Side-chain replacements in a nanobody against a Spiroplasma stress response protein

The target was an Asp23/Gls24 family envelope stress response protein from Spiroplasma, with the sequence: MYITLEKNSLGDIQIEDQLIKKIIHKDIKSNIDETLNLDVRVVWEHETTLFINIVINIEDRNNFSIDQNKIINSTYELIKKTIGIQPKTVSVSFV

The starting nanobody, numbered sequentially rather than by an antibody scheme, was: QVQLVESGGGLVQAGGSLRLSCAASRRTGYFVTTAWFRQAPGKEREFVAKINNIDGTTTYGDSVKGRFTISRDNAEYLVYLQMDSLKPEDTAVYYCAAAVLEFLGGKLRVNLYWGQGTQVTVSS

Computed backbone of the complex, before any changes:
């Protein structure tokens, strides 16, 4: 079979969590603001409760306008539409 | 719950072109990777092409490089295989396969799905 499972030598790191981060990252950059420097953090409680935190780096920006509600709402809609889960929270942080 | 349906197969003369389509029913899940495989009578299944649906990266089997192009229509969960400069040795059943990130049975998992195949016949 040629479809190579991306084998991850890290063991306990869930490839599925990394995929969720990539999907959210792409959605924000493609559909909201391609210039954002961001990371996505994903946490599960009891394997069923999903928490998402979008960390936006603004160190090198003097002026900016970021619609946090648009990012939060878009992320809720994306995860529900694509994966069928309603996250418990979606939040935005700045660094 | 994902079902993949191939279409666009048929009979074509050598040197001709065909475009295959892979359509997915979607109830839940994110298509991470979509790929085409083929199997000729008496031969093992052969990788043809794949596309990473997150970043758009494509990979091709050596026997089809430069002749086949895989592409994706984001809006319709459609993946295409454009096949140009077809040769008799391209005759095979072509299968669509997808790796899908989905939440099923209380767990987030990547599951693999296969279509039923579509016949491509290239005449001399």
């Amino acid at each position: 079979m040629y479809i190579t499972l991306e084998k991850n030598s890290l063991g306990d790191i869930q490839i599925e969590d990394q995929l969720i981060k990539k999907i959210i990252h792409k959605d924000i950059k493609s559909n909201i603001d391609e210039t954002l420097n961001l990371d996505v953090r994903v946490v599960w409680e009891h394997e069923t409760t999903l928490f998402i935190n979008i960390v936006i780096n603004i160190e090198d920006r003097n002026n900016f306008s970021i619609d946090q509600n648009k990012i939060i709402n878009s992320t809720y809609e994306l995860i529900k539409k694509t994966i069928g889960i309603q996250p418990k929270t979606v939040s935005v942080s700045f660094v | 719950q994902v079902q993949l349906v191939e279409s666009g197969g048929g009979l074509v003369q050598a040197g001709g072109s065909l475009r295959l389509s892979c359509a997915a029913s979607r109830r839940t899940g994110y298509f991470v990777t979509t790929a085409w495989f083929r199997q000729a009578p008496g031969k093992e299944r052969e990788f043809v092409a794949k596309i990473n649906n997150i970043d758009g990266t494509t990979t091709y089997g050596d026997s089809v490089k430069g002749r086949f192009t895989i592409s994706r229509d984001n809006a319709e969960y459609l993946v295409y295989l454009q096949m140009d400069s077809l040769k008799p040795e391209d005759t095979a059943v072509y299968y669509c396969a997808a790796a899908v990130l989905e939440f099923l049975g209380g767990k987030l998992r990547v599951n693999l799905y296969w279509g039923q195949g579509t016949q491509v016949t290239v005449s001399s």

All structures and effects on binding described here were predicted by computation, and none was measured.

In the first trial, Gly29Glu/Phe103Leu ranked far worse than the starting design, which served as the parent until a variant outranked it. Gly29 in CDR1 had formed a backbone hydrogen bond with target Thr82, and Phe103 in CDR3 had rested against target Trp44 and Ile85. The variant could not be placed reliably on the target, and either replacement may have contributed.

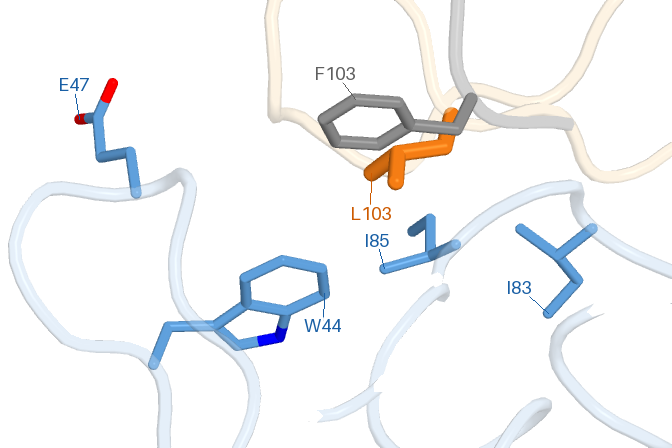
Phe103Leu laid onto the parent's pose near target Trp44 and Ile85, with the old side chain gray, the new one orange and target residues blue. The close-ups each come from a single predicted structure, whose polar contacts are dashed; only those that persist from model to model count as bonds in the text.

Lys107Asn, in CDR3, was predicted to impair binding. The lysine had only grazed target Glu47, yet without it the binding mode became uncertain. A loose attraction between opposite charges may have been lost.

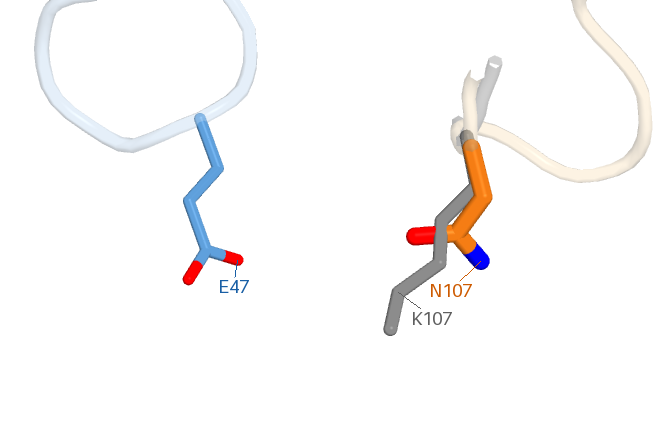
Lys107Asn beside target Glu47.

The CDR3 pair Gly105Arg/Val110Thr ranked far worse. Gly105 had made no stable contact, whereas Val110 had lain against target Glu16. Threonine adds polarity to valine's shape, and arginine makes a flexible loop position bulky and charged, but no dependable complex emerged and the two effects could not be separated.

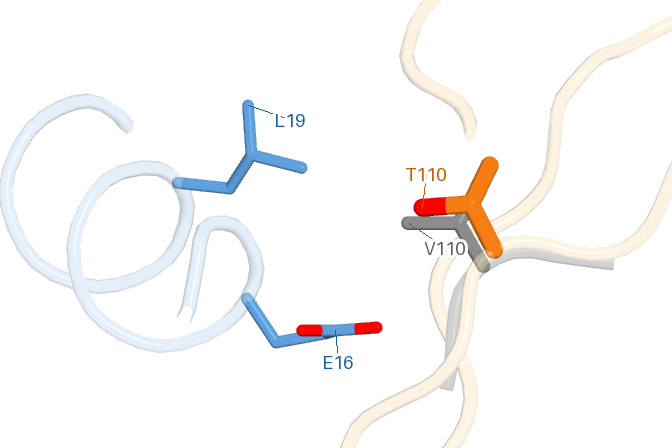
Val110Thr laid onto the parent's pose near target Glu16 and Leu19.

Ile54Lys/Phe103Ser was expected to be a much weaker binder. Ile54 in CDR2 had touched target Lys22 and Ile23, with a backbone hydrogen bond to Lys26. The variant had no well-defined position, plausibly because it brought a positive charge toward target lysines while also removing the ring that met target Trp44.

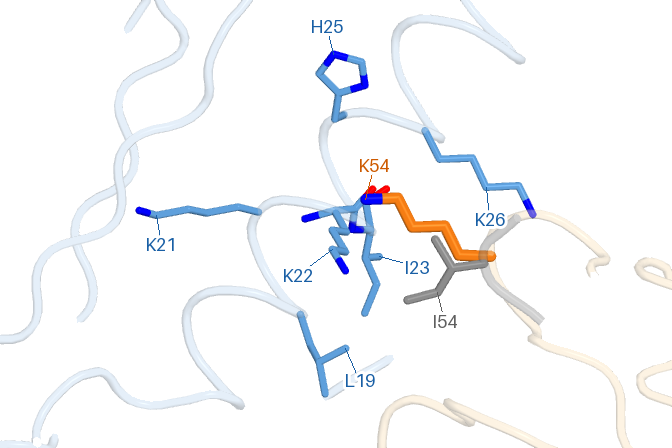
Ile54Lys laid onto the parent's pose near target Lys22, Ile23 and Lys26.

Val110Ile ranked worse than the parent. The side chain next to target Glu16 grew by only one carbon, but the predicted interface became unreliable. Extra branched hydrocarbon apparently offered nothing beside this acidic residue.

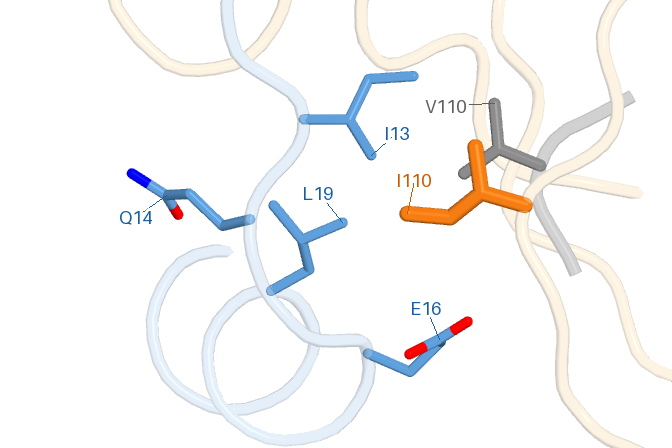
Val110Ile near target Glu16 and Leu19.

In the sixth trial, Tyr30Ser/Ile54Leu was predicted to impair binding severely. Tyr30 in CDR1 had covered target Ile23 and Thr82, and binder Ile54 had also met Ile23. Shrinking one side chain and reshaping the other may have uncovered this helical patch, although the new contacts could not be established.

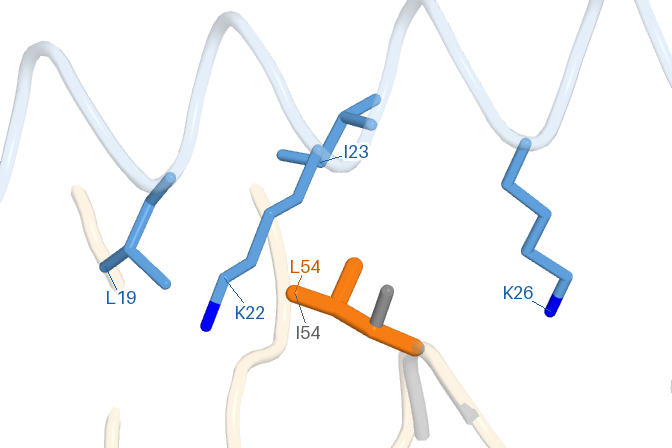
Ile54Leu laid onto the parent's pose near target Lys22, Ile23 and Lys26.

Val32Ser/Ile54Trp ranked far below the parent. Val32 in CDR1 had made a hydrophobic contact with target Leu19, for which serine is poorly suited, and tryptophan may have been too large for the place of binder Ile54. No convincing arrangement of the two proteins was found.

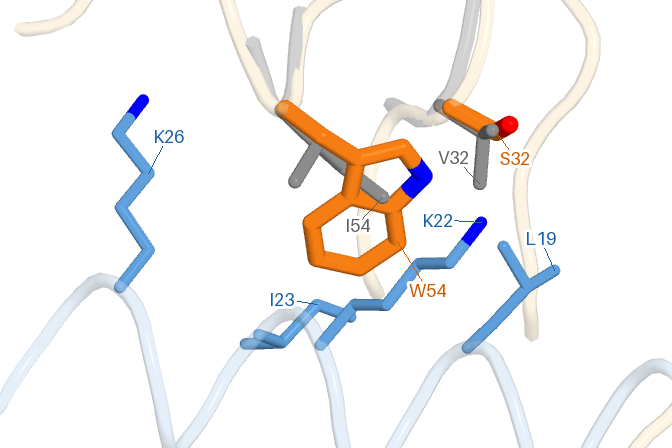
Val32Ser/Ile54Trp laid onto the parent's pose near target Leu19, Lys22, Ile23 and Lys26.

With Tyr30Asp/Val32Gln, a much weaker binder was expected. Polar side chains replaced those that had met target Leu19, Ile23 and Thr82, and the nanobody's placement was left in doubt. This largely nonpolar surface probably could not repay the cost of stripping water from them.

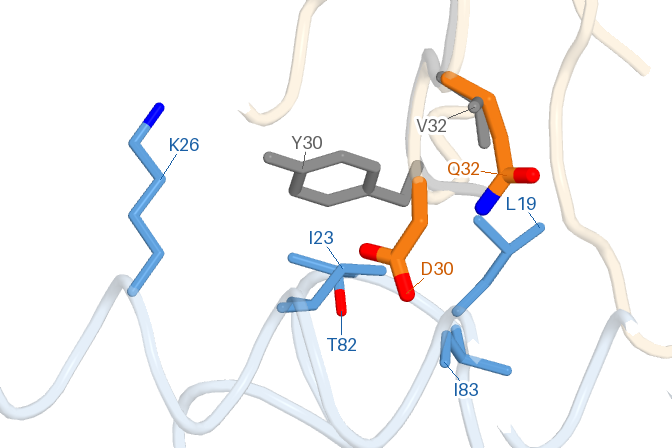
Tyr30Asp/Val32Gln laid onto the parent's pose near target Leu19, Ile23 and Thr82.

Phe103Leu on its own ranked worse, though less severely than it had together with Gly29Glu. Leucine remained hydrophobic but gave no reliable complex, suggesting that target Trp44 and Ile85 favored a broad aromatic face. The comparison also implied that Gly29Glu had carried its own cost.

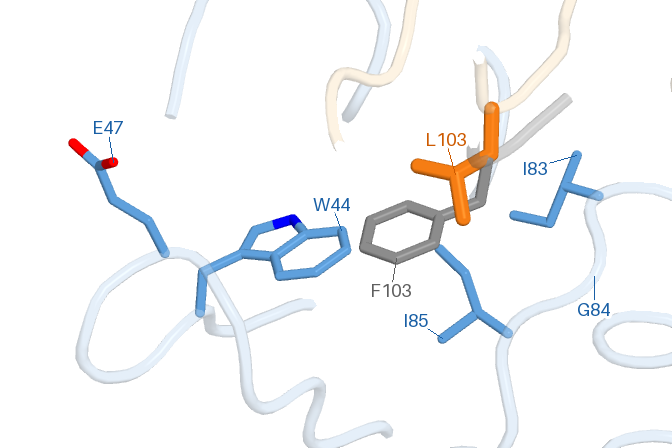
Phe103Leu near target Trp44, Ile83 and Ile85.

The tenth trial, Gly29Pro/Val32Ile, was predicted to impair binding greatly. Proline may have distorted the backbone that bonded to target Thr82, and isoleucine may have crowded target Leu19. The variant's geometry was too uncertain to distinguish these possibilities.

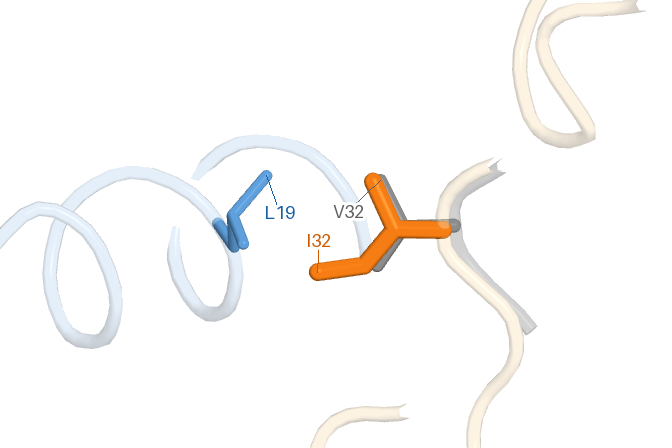
Val32Ile laid onto the parent's pose beside target Leu19.

Ala99Glu/Phe103Trp, both in CDR3, ranked better and became the parent. Where Ala99 had made no lasting contact, Glu99 lay along target Ile3, Thr4 and Leu5, hydrogen bonding to the backbone of Ile3 and Thr4 and to the Thr4 side chain. Trp103 kept the contacts with target Trp44 and Ile85, and added both packing and a backbone hydrogen bond with Ile83. A polar anchor and a larger ring were each plausible gains, but this trial could not apportion the credit.

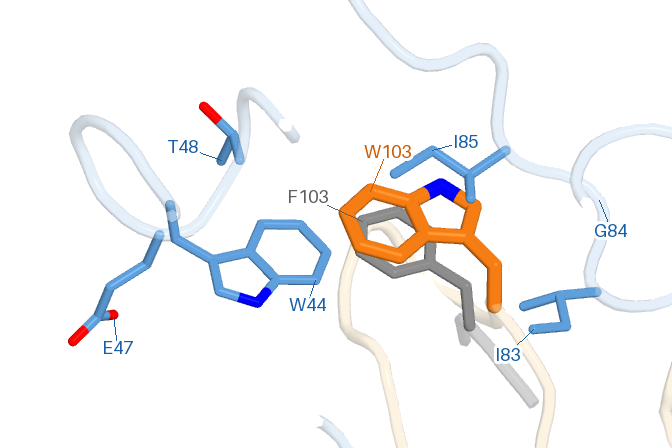
Phe103Trp near target Trp44, Ile83 and Ile85.

Thr58Ile/Val110Arg was predicted to improve binding and was carried forward. Position 58 in CDR2 had no consistent contact before or after. Val110, which in this parent lay against target Leu5, gave way to an arginine that formed a salt bridge with target Glu16. The nanobody also shifted: its Phe37 and Leu112 gained target Leu5, its Ala35 and Glu99 lost their packing against Ile3, and its Leu112 left Met1. Charge pairing was the likelier source of the gain, although it was not tested alone.

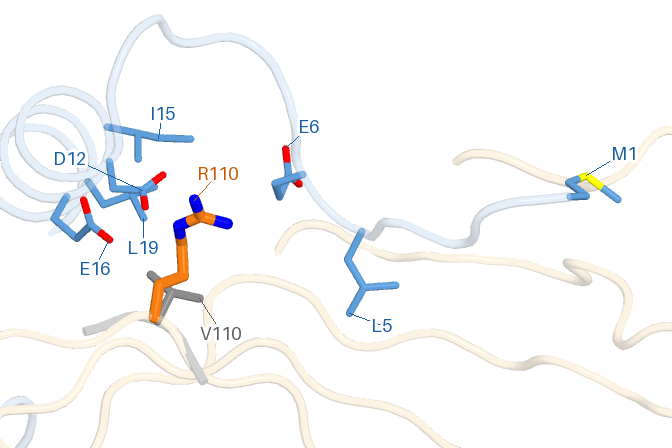
Val110Arg near target Leu5, Ile15, Glu16 and Leu19.

Gly29Leu/Arg110Tyr ranked far worse than the new parent. Tyrosine could not supply the salt bridge to target Glu16, and leucine may have disturbed the backbone approach to target Thr82. The prediction settled on no clear binding mode.

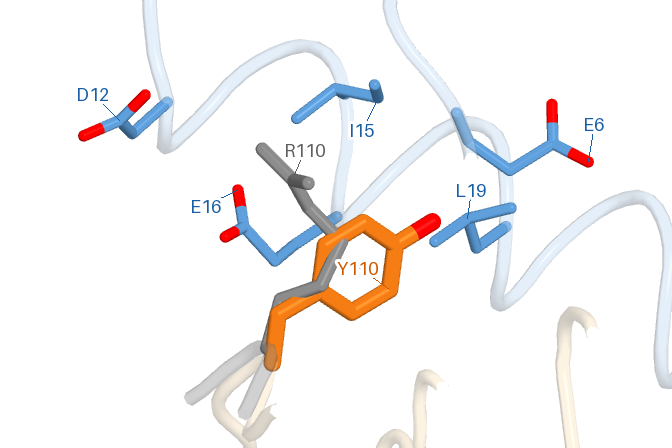
Arg110Tyr laid onto the parent's pose near target Ile15, Glu16 and Leu19.

Ala35Ser, in CDR1, was expected to give a stronger binder, and this variant became the parent. Neither side chain contacted the target consistently, so direct contacts did not explain the result. The nanobody moved, however: its Arg110 gained packing and a backbone hydrogen bond with target Leu5, its Asn111 reached target Tyr2, and its Phe37 left target Ile3 and Leu5. The serine may have acted indirectly through this repositioning.

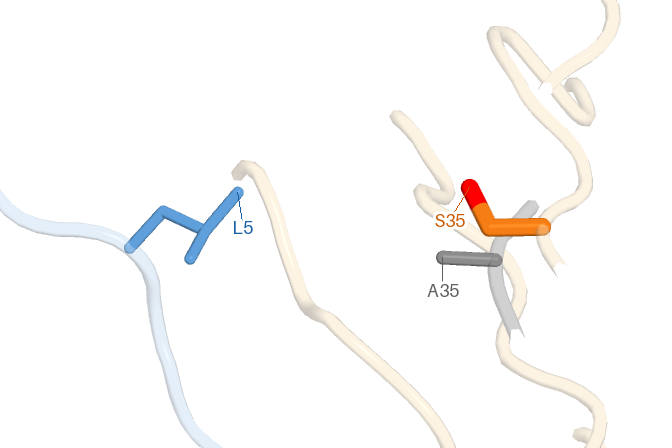
Ala35Ser with target Leu5.

A large drop in rank followed Leu101Phe in CDR3. Leu101 had fitted among target Glu16, Leu19 and Ile83, and with phenylalanine no credible complex formed. The site probably lacked room for a rigid ring.

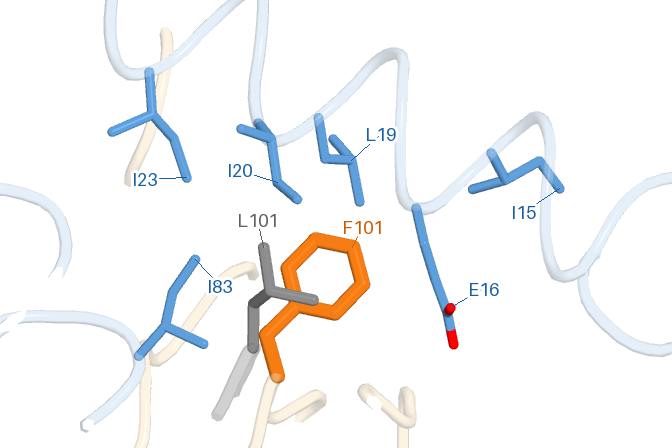
Leu101Phe among target Glu16, Leu19 and Ile83.

Glu99Ala/Arg110Val restored two starting residues and was predicted to impair binding sharply. Ala99 lost the contact with target Leu5. Val110 merely brushed the target, where arginine had engaged Leu5, Ile15 and Leu19 and paired with Glu16. Binder Asn111 also lost target Tyr2 and Thr4, and binder Trp103 lost Gly84, suggesting that one or both long side chains helped to seat the rest of CDR3.

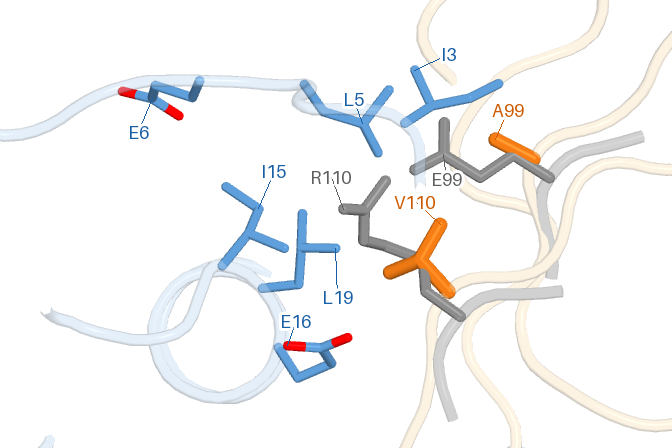
Glu99Ala/Arg110Val near target Leu5, Ile15, Glu16 and Leu19.

The reversion Trp103Phe ranked worse. Phenylalanine retained target Trp44, Ile83 and Ile85, including the backbone hydrogen bond with Ile83, but did not reach Thr48 or Gly84. This isolated a benefit of tryptophan, most likely from its wider ring system.

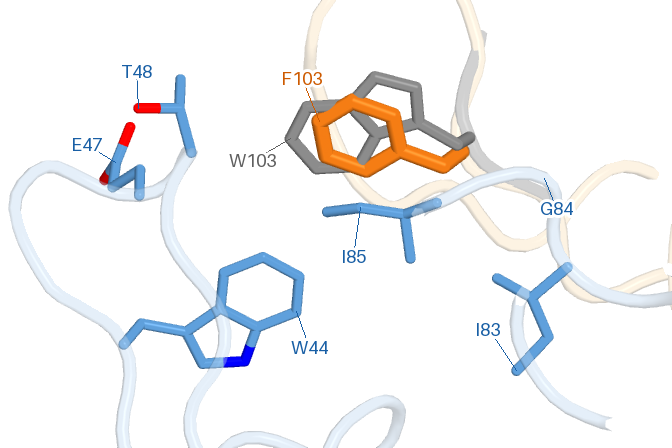
Trp103Phe near target Trp44, Thr48, Ile83, Gly84 and Ile85.

Leu104Lys, in CDR3, was expected to be a weaker binder. Leucine had only skimmed target Tyr2, and lysine made no persistent contact. So small a difference did not readily account for the outcome.

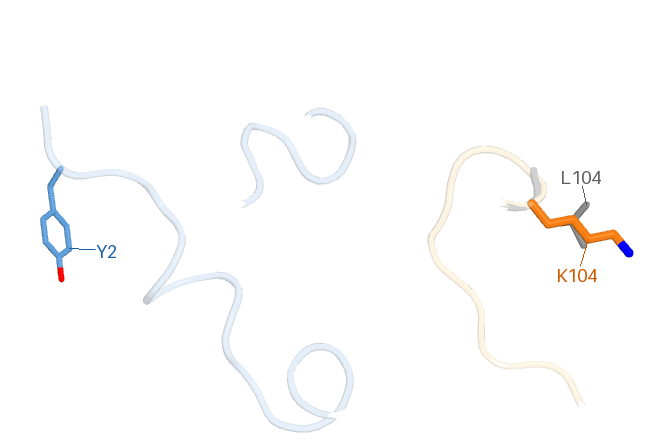
Leu104Lys near target Tyr2.

Tyr30Met/Leu108Ile ranked far worse. Tyr30 had lain over target Ile23 and Thr82, while Leu108 in CDR3 had spanned target Glu16 and Trp44. The variant could not be positioned with confidence, suggesting that hydrophobicity without the original shape was insufficient at one or both sites.

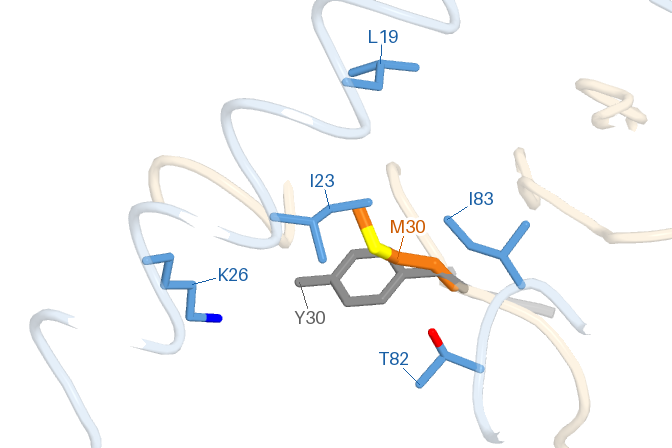
Tyr30Met laid onto the parent's pose near target Ile23 and Thr82.

The best design overall carried Ala35Ser/Thr58Ile/Ala99Glu/Phe103Trp/Val110Arg. It ranked far better than the start and had a confidently predicted interface. Its sequence was: QVQLVESGGGLVQAGGSLRLSCAASRRTGYFVTTSWFRQAPGKEREFVAKINNIDGTITYGDSVKGRFTISRDNAEYLVYLQMDSLKPEDTAVYYCAAEVLEWLGGKLRRNLYWGQGTQVTVSS

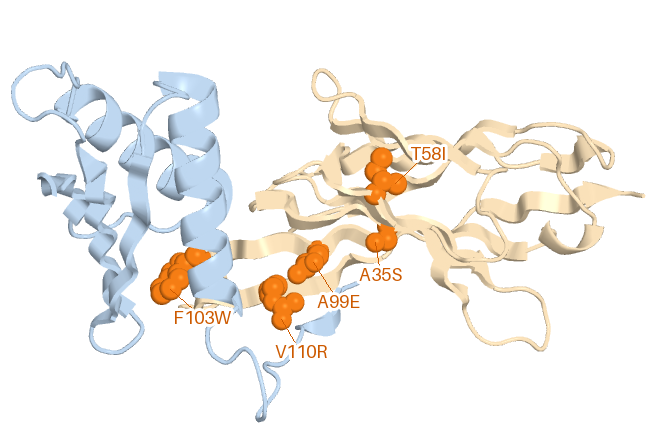
The final complex, with the target pale blue, the binder pale orange and side chains that differ from the start as orange spheres.

Taken together, the predictions favored a binder whose CDR3 carried most of the interface. Tryptophan was preferred at 103, ahead of phenylalanine and then leucine, against target Trp44 and Ile83 to Ile85. Leucine suited 101 and was retained at 108. Glutamate at 99 and arginine at 110 were favored as a pair, both meeting target Leu5 and the arginine complementing Glu16, while binder residues 111 to 114 ran along the target's N-terminal segment. Serine at 35 helped without steady contact, and the contribution of Ile58 remained unresolved.

In CDR1 and CDR2, the predictions favored keeping Gly29 for its backbone bond to target Thr82, and Tyr30, Val32 and Ile54 against the target helix bearing Leu19 and Ile23, although these positions were changed only in combinations. They disfavored polar replacements at hydrophobic contacts, a phenyl ring at 101, and the replacements tried at the peripheral Leu104 and Lys107. Even exchanges among valine, leucine and isoleucine appeared only in variants that ranked worse, so this target seemed to ask for a particular shape as well as suitable chemistry.